Tuning an antibody against a GIY-YIG domain-containing protein

The starting design is an antibody Fv whose heavy chain (HC) and light chain (LC) sit across strands, loops and helices of a GIY-YIG domain-containing protein from Pseudomonadota. Every structure and effect described here comes from a computed prediction of the interface, and none is measured.

Target: MDRARRKALTQFYKLALPPMGIYAVRNLANGRMLVDQSTNLTGALNRHRTELKLGSHRNKALMDDWRAHGDAGFVFEVLEKIEERPEPDFDYKAEMTRLLALWHTRVPPGSAASYL

Starting design: VH: EVQLLESGGGLVQPGGSLRLSCAASGFTFSDFGMSWVRQAPGKGLEWVSSISIGDLFTYYADSVKGRFTISRDNSKNTLYLQMNSLRAEDTAVYYCARAVGSASSGDDNTIVWGQGTTVTVSS VL: QAVLTQPASLSASPGASASLTCTLRSGNKDAKYSMYWYQQKPGSPPQYLLRYLSDSHKQQGSGVPSRFSGSKDASANAGILLISGLQSEDEADYYCMIYHSDSQVFGGGTKLTVL

Folding the sequences together gives this model.
Amino acid sequence: MDRARRKALTQFYKLALPPMGIYAVRNLANGRMLVDQSTNLTGALNRHRTELKLGSHRNKALMDDWRAHGDAGFVFEVLEKIEERPEPDFDYKAEMTRLLALWHTRVPPGSAASYL
Amino acid sequence: EVQLLESGGGLVQPGGSLRLSCAASGFTFSDFGMSWVRQAPGKGLEWVSSISIGDLFTYYADSVKGRFTISRDNSKNTLYLQMNSLRAEDTAVYYCARAVGSASSGDDNTIVWGQGTTVTVSS
Amino acid sequence: QAVLTQPASLSASPGASASLTCTLRSGNKDAKYSMYWYQQKPGSPPQYLLRYLSDSHKQQGSGVPSRFSGSKDASANAGILLISGLQSEDEADYYCMIYHSDSQVFGGGTKLTVL
């Protein structure tokens, strides 16, 4: 196996690591959204999508809007990724909490703009 | 009664600017997303721009990106469209439209259109 | 990218039914769409008629007569606006719309003539 092929395989494995950060489930008809954090953004978005498709999602307002508009009426997106840091003691939990609080100032839980 | 009233249209030369306003009444303005839709003379409806509940997200048709800016002032129940670098193809009637509300809303959860304001871009 | 295609015109007699089609072309034909329908008479703004996702999830616009209804033809990937018992005041332009990605996509419109 040559050097270039080994390098490509290494980059493939690095790209497979799940990203963490802030995500949204957004209603395209009115812009209402659920904004939350996850240590696995892909997994969180897939779980929301699956629960909505199955009709088992616990968020009543979101479930009602999904039934009214269908899956094409929603976007599942990453709002912000937390970059991997070189510091061994970097507090990713604290950074994620800080970022979510900033997003929630714009999409306050309990408001008409939020499903939370 | 839900009402939307557009204003600010007029005659402008190419490259000019206009600011459209849409005054809203009869509903809780801040609880709804809003849109601008235009119709050129003898043509169909074309979506221009939308703004979310709470103004966090704005969306634009490719034909207007970088030239038009949608905004809202919830304290004045008013939607705006700032139109810069106007072109002849921007000539249209511009309609303000209220999006549907949440399905859990108890009130009139339907789409409402304004009467339109005419923009003419001509030398 | 999504495109909605409507026939440019349709004619039908008073008392008959008109079936207005709106065909969707997109990269994901399995996605469920709520299709919105609007009526526009000459010199007037558009008026919301109804939206249709399925028989279980649909909405009639306020004051819109029950002779207006929505359906879908899944094999053609098309939404359908059915107007039964046609009246002369139903002569108008009819537009379909869907939300897609961050956009609203309108069809080109169908001019319905009642004669």
């Amino acid at each position: 196996m040559d050097r270039a092929r080994r390098k490509a395989l290494t980059q493939f494995y690095k790209l497979a690591l799940p990203p963490m950060g802030i995500y949204a489930v957004r209603n395209l008809a009115n812009g209402r959204m659920l904004v939350d954090q996850s240590t696995n953004l892909t997994g969180a978005l897939n779980r929301h999508r699956t629960e909505l498709k199955l009709g088992s999602h616990r968020n009543k307002a979101l479930m009602d809007d999904w039934r009214a508009h269908g899956d094409a009426g929603f976007v599942f997106e990453v709002l912000e990724k937390i970059e991997e840091r070189p510091e061994p003691d970097f507090d990713y939990k604290a950074e994620m909490t800080r970022l979510l609080a900033l997003w929630h100032t714009r999409v306050p839980p309990g408001s008409a703009a939020s499903y939370l | 009664e839900v009402q939307l009233l557009e204003s600010g249209g007029g005659l402008v030369q190419p490259g000019g600017s206009l600011r459209l306003s849409c005054a809203a009444s009869g509903f809780t303005f801040s609880d709804f997303g809003m849109s601008w839709v235009r119709q050129a003379p003898g043509k169909g409806l074309e979506w221009v721009s939308s703004i979310s509940i709470g103004d966090l997200f704005t969306y634009y048709a490719d034909s207007v990106k970088g030239r038009f800016t949608i905004s809202r002032d919830n304290s004045k129940n008013t939607l705006y469209l700032q139109m810069n670098s106007l072109r002849a193809e921007d000539t249209a009637v511009y309609y303000c439209a209220r999006a549907v509300g949440s399905a859990s809303s108890g009130d009139d959860n339907t789409i409402v259109w304004g009467q339109g304001t005419t923009v003419t871009v001509s030398s | 990218q999504a495109v909605l295609t409507q026939p440019a015109s349709l004619s039908a007699s008073p008392g008959a039914s008109a079936s207005l089609t709106c065909t969707l072309r997109s990269g994901n034909k399995d996605a469920k769409y709520s299709m919105y329908w609007y009526q526009q008479k000459p010199g007037s703004p558009p008026q919301y008629l109804l939206r249709y996702l399925s028989d279980s999830h649909k909405q009639q616009g306020s004051g819109v007569p029950s002779r207006f209804s929505g359906s879908k033809d899944a094999s053609a990937n098309a939404g359908i606006l059915l107007i039964s018992g046609l009246q002369s005041e139903d002569e108008a332009d009819y537009y379909c719309m869907i939300y897609h990605s961050d956009s609203q996509v309108f069809g080109g419109g169908t001019k319905l003539t009642v004669l």

Numbering runs sequentially along each chain, without an antibody scheme. Binder residues carry HC or LC, and unprefixed residues belong to the target.

In CDR-H2, HC I53 lies against N30, R32, A112 and A113, while HC D55 forms a salt bridge with R106. The light chain follows the stretch from R67 to A72, and LC D102 pairs with R26. Each trial mutates the incumbent, the best design so far.

1. Would HC I53G with LC H57N bind better or worse than the incumbent? Far worse, by prediction. The original side chains touch the N30 patch and R67, respectively, and the variant cannot be placed reliably. Losing the isoleucine's packing is a plausible cause, though either mutation could contribute.

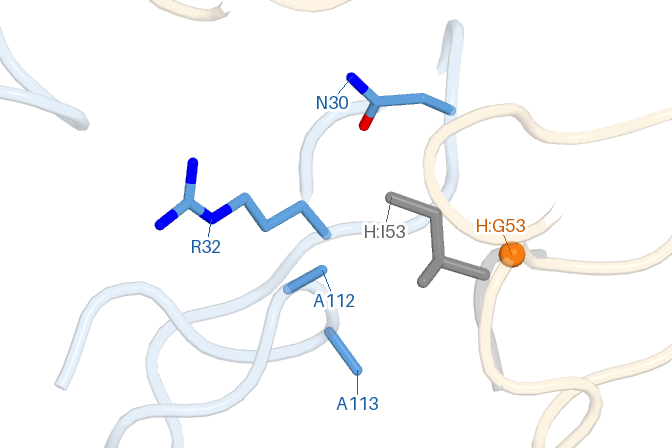
HC I53G, with the old side chain in gray, the new residue in orange and target residues N30, R32, A112 and A113 in blue. Here and below, any dashes link polar atoms that lie close in one sampled model; only those that persist from model to model count as bonds in the text.

2. Do HC S104W and LC L53T gain affinity? No, predicted affinity falls sharply. The tryptophan only grazes R32. The threonine trades packing on G70 for a hydrogen bond to the A68 backbone, and LC S34 stops packing on H69. New contacts apparently fail to repay the losses.

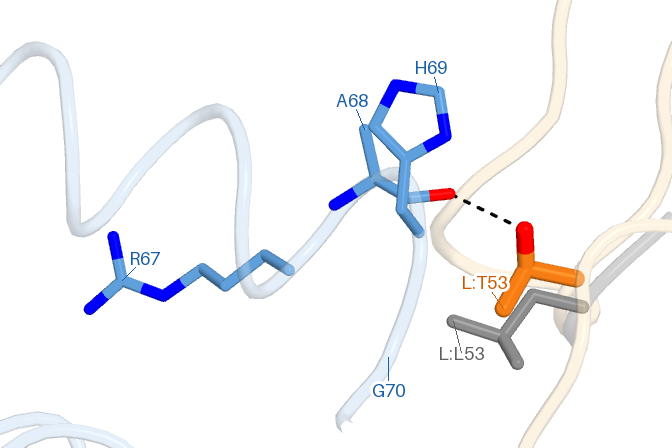
LC L53T beside target residues R67, A68, H69 and G70.

3. What is the expected effect of HC S104G with LC R51T? Weaker binding. Both original residues only brush the target; afterward the glycine skims D65 and the threonine has no lasting contact. Neighboring light-chain contacts rearrange along A68 to D71, so the cost may be indirect.

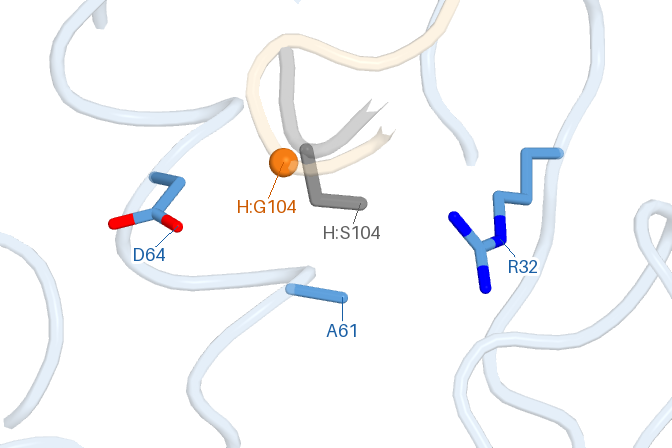
HC S104G with target residues R32, A61 and D64.

4. Would HC I53R alone bind better or worse? The prediction is far worse. The isoleucine's contacts around N30 and A112 give way to an uncertain binding arrangement. A long, charged side chain may suit this spot less well than a compact hydrophobic one.

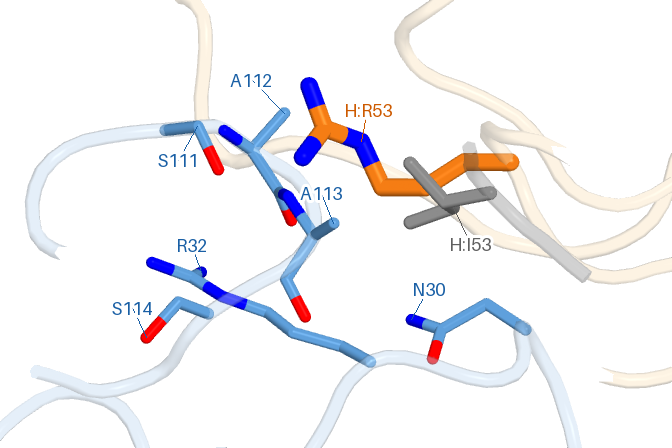
HC I53R, laid onto the earlier design's pose, with target residues N30, R32, S111, A112, A113 and S114.

5. Is HC I53N with HC V100Y a gain in affinity? No, a large loss is predicted, with no dependable pose to inspect. Asparagine makes a packing position polar, while tyrosine adds bulk where valine lightly touches A29, N30 and H69. Either could be responsible.

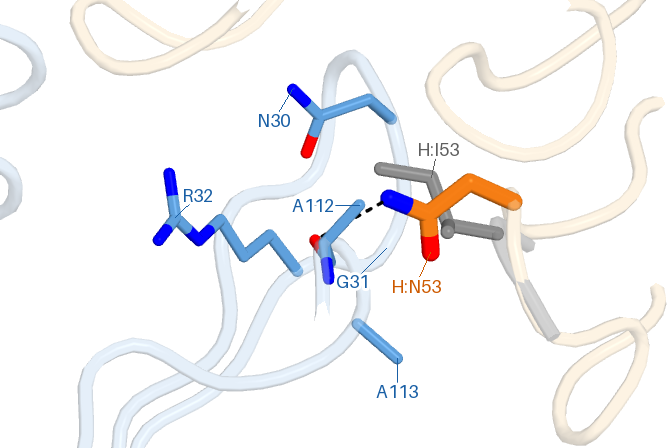
HC I53N among target residues N30, G31, R32, A112 and A113.

6. How is LC K32I expected to affect binding? Hardly at all, so the incumbent stays. The backbone hydrogen bond to A72 survives, although the one to D71 goes. This position works through its main chain, which may explain the tolerance.

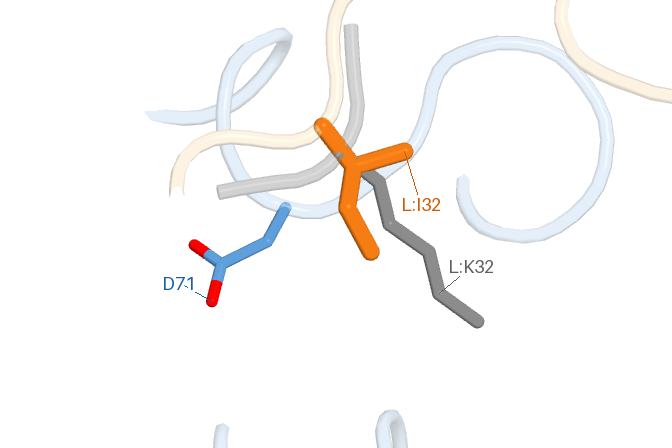
LC K32I next to target residue D71.

7. Would HC G33L with LC Y99F bind better or worse? Better, by prediction, and both mutations enter the incumbent. Where glycine scarcely reaches N30, leucine rests against N30 and G31. Phenylalanine keeps the tyrosine's contacts with L28 and A29, and HC S102 and HC S104 gain contacts with R32, though HC I53 stops packing against N30. Filling space with nonpolar surface plausibly helps, but the credit cannot be divided.

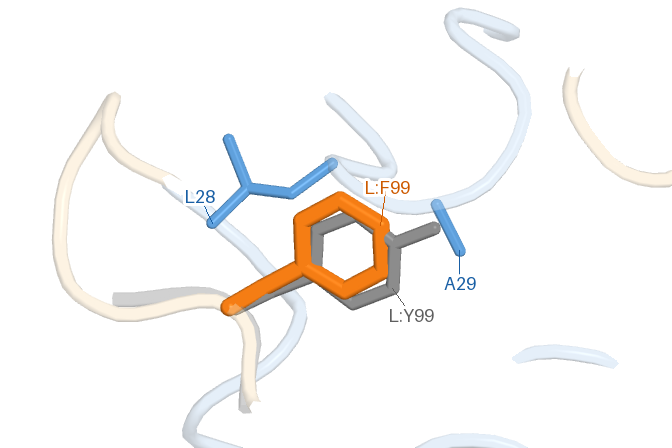
LC Y99F with target residues L28 and A29.

8. Do HC I53R and LC A31I raise affinity? No, modelled affinity drops. Arginine hydrogen-bonds to the N30 and A112 backbones, and the new isoleucine settles against A72. However, HC D31 loses A112, LC Y33 loses A72, and HC S104 loses its bond to R32. Burying a positive charge near R32 may cost more than the new bonds return.

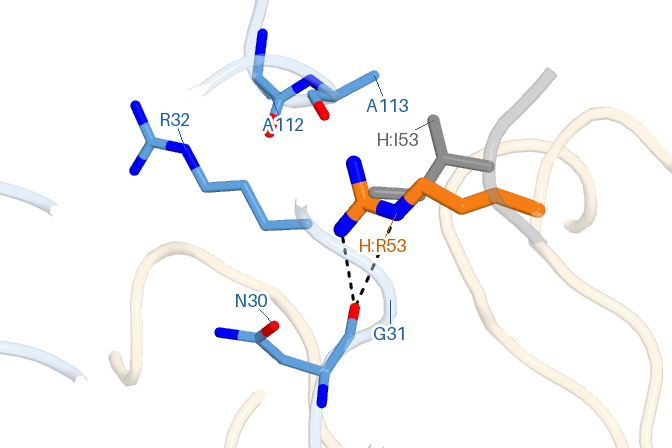
HC I53R with target residues N30, G31, R32, A112 and A113.

9. What should we expect from HC A99K with LC D102E? Much weaker predicted binding. Lysine, like the alanine before it, hardly meets A29. Glutamate keeps the R26 salt bridge but comes close to the negative E77. That repulsion, or a poorly accommodated lysine, could explain the loss.

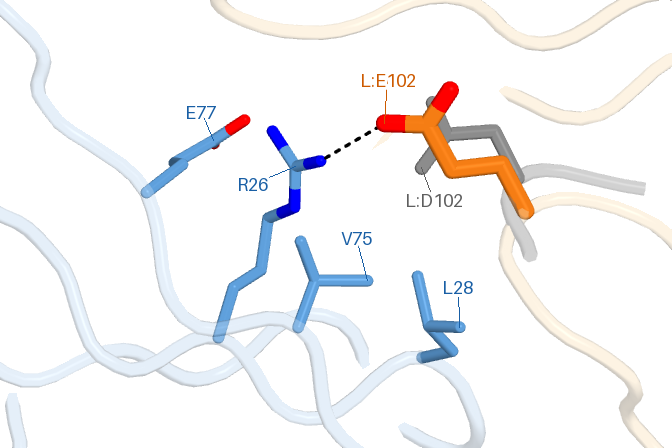
LC D102E with target residues R26, L28, V75 and E77.

10. Would LC A31I with LC D102N bind better or worse? The prediction is better, and both are carried forward. Isoleucine turns a glancing touch on A72 into packing, and LC S34 gains hydrogen bonds to the A68 and H69 backbones. Asparagine replaces the R26 salt bridge with a hydrogen bond. A neutral partner may suit an arginine so near E77, though neither mutation is tested alone.

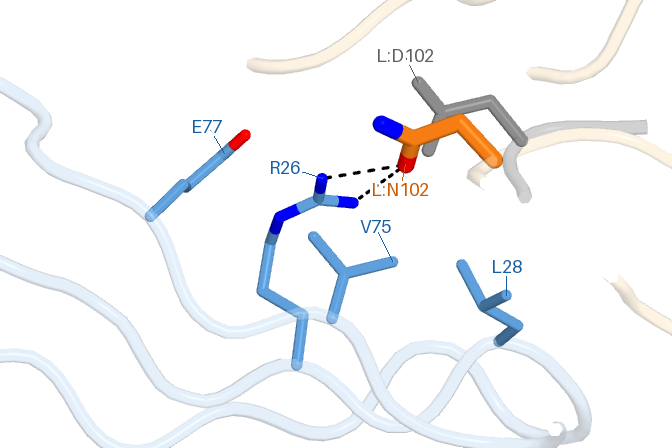
LC D102N with target residues R26, L28, V75 and E77.

11. Is HC D55G with LC K32I an affinity gain? No, computed affinity falls steeply. Glycine gives up the salt bridge to R106, while isoleucine retains the backbone bonds to D71 and A72. Since LC K32I alone changes little in trial 6, on an earlier incumbent, the missing salt bridge is the likelier cause.

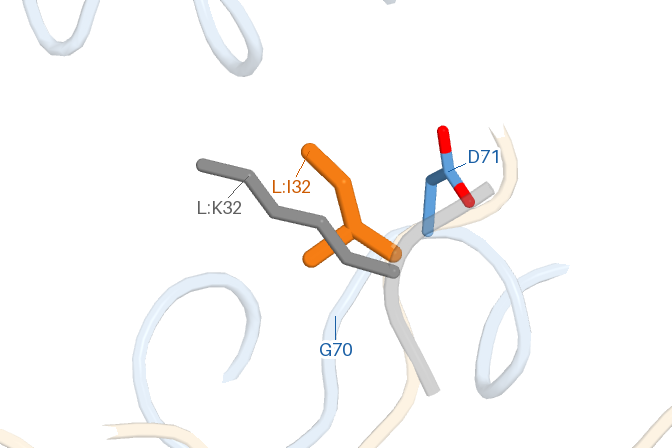
LC K32I beside target residues G70 and D71.

12. What is the expected effect of HC S104W with LC Y36T? Greatly diminished binding, with no trustworthy pose. The serine hydrogen-bonds to R32 and the tyrosine to H69. Tryptophan may be too bulky for the first role and threonine too short for the second.

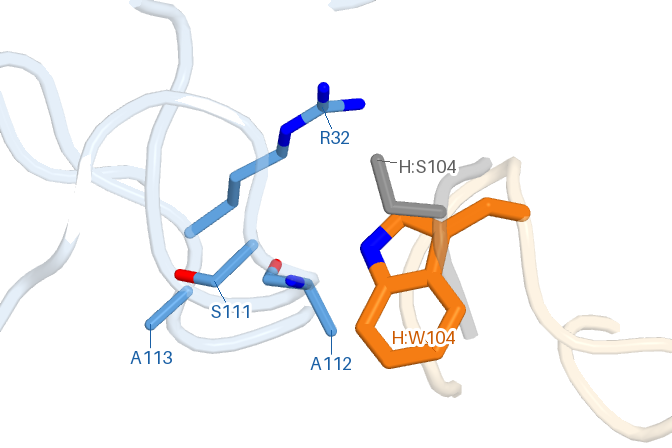
HC S104W, laid onto the earlier design's pose, with target residues R32, S111, A112 and A113.

13. Would LC L53M bind better or worse? It is predicted to bind better and becomes the incumbent. Leucine lies against H69 and G70, whereas methionine lies against A68 and G70. Its flexible, unbranched chain may follow the end of this helix more closely.

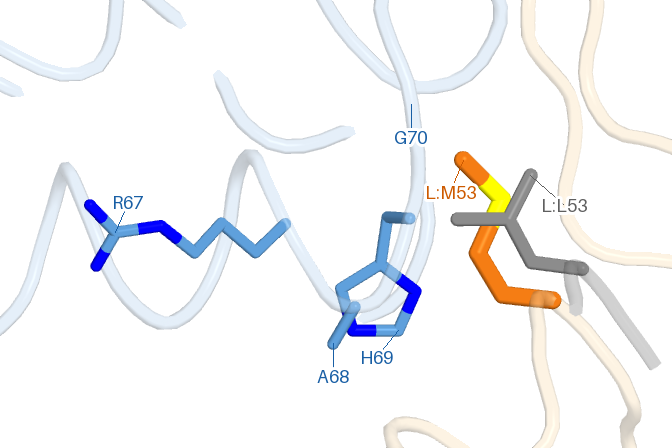
LC L53M with target residues R67, A68, H69 and G70.

14. Do HC I53R and HC V100P improve affinity? No, they reduce predicted affinity severely. Arginine again bonds to the N30 and A112 backbones, and HC D31 again loses A112. Proline keeps the valine's contact with A29 but drops N30, and it may also distort CDR-H3.

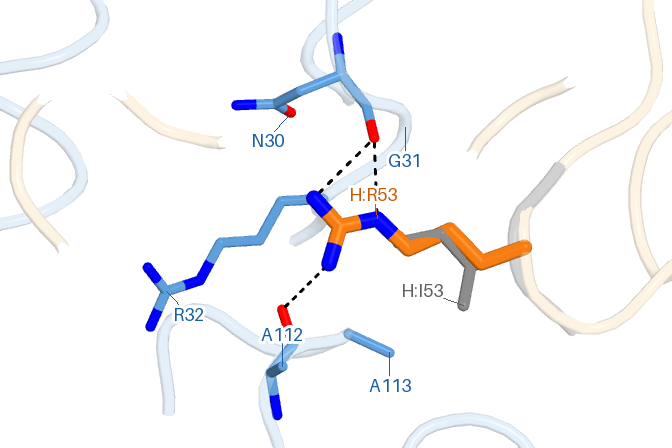
HC I53R among target residues N30, G31, R32, A112 and A113.

15. What is LC S34A expected to do to binding? Essentially nothing, and it is not kept. Alanine loses the serine's hydrogen bond to the A68 backbone but preserves both the packing and the main-chain bond with H69. The hydroxyl appears dispensable.

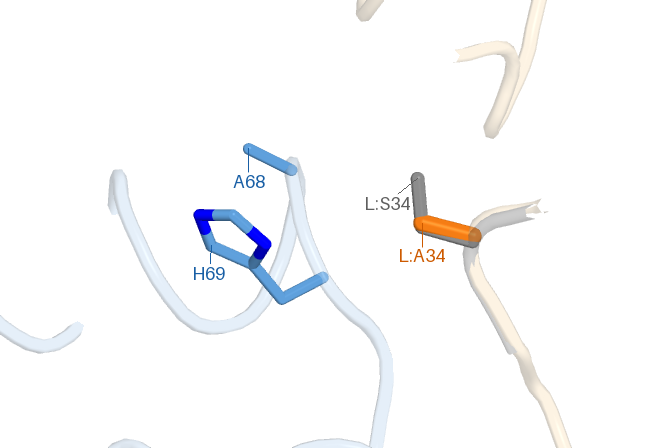
LC S34A beside target residues A68 and H69.

16. Would HC V100T with HC S102I bind better or worse? Neither: predicted binding is about the same, and the incumbent stands. Threonine matches the valine's contacts with A29 and N30. Isoleucine presses on N30, R32 and A112, which serine only brushes, but HC D31 loses A112, perhaps cancelling the gain.

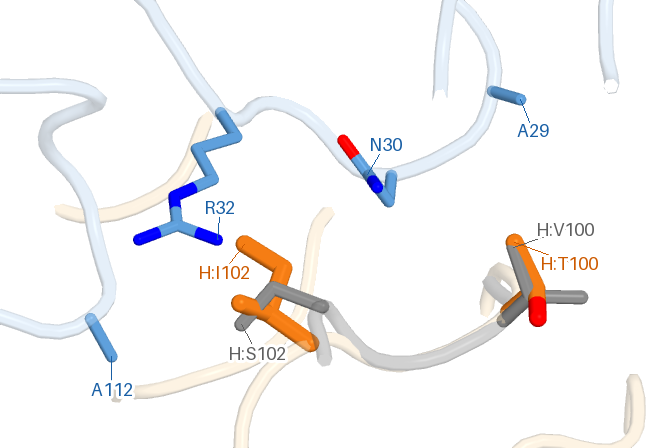
HC S102I and HC V100T with target residues A29, N30, R32 and A112.

The best design overall comes from trial 13 and carries HC G33L, LC A31I, LC L53M, LC Y99F and LC D102N. Its interface is modelled with confidence, and it is predicted to bind far better than the start.

Final design: VH: EVQLLESGGGLVQPGGSLRLSCAASGFTFSDFLMSWVRQAPGKGLEWVSSISIGDLFTYYADSVKGRFTISRDNSKNTLYLQMNSLRAEDTAVYYCARAVGSASSGDDNTIVWGQGTTVTVSS VL: QAVLTQPASLSASPGASASLTCTLRSGNKDIKYSMYWYQQKPGSPPQYLLRYMSDSHKQQGSGVPSRFSGSKDASANAGILLISGLQSEDEADYYCMIFHSNSQVFGGGTKLTVL

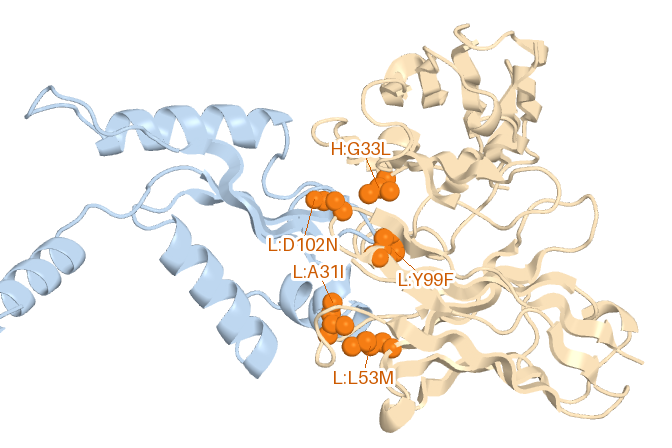
The final complex, with the target in pale blue, the binder in pale orange and side chains that differ from the start as orange spheres.

On the heavy chain, the predictions favor moderately sized nonpolar residues around the target's A29 to G31 loop: HC L33, HC I53 and HC V100, although threonine seems acceptable at the last. They also favor an acidic HC D55 opposite R106. HC L56, HC F57 and HC Y59 together cover W103, R106, M33, L79 and R26, but no trial tests them.

On the light chain, the favored design places hydrophobic LC F99 against L28 and A29, LC I31 against A72, and LC M53 against A68 and G70, the only gain traced to a single mutation. Neutral LC N102 hydrogen-bonds to R26, and LC Y36 to H69. LC K32 and LC S34 bond through their backbones, and each tolerates a nonpolar replacement.

The predictions argue against replacing HC I53 with arginine, even where it adds hydrogen bonds. On the less certain evidence of paired mutations, they also discourage glycine or asparagine there, tryptophan or glycine in place of HC S104, removing the R106 salt bridge, and extending a negative charge toward E77.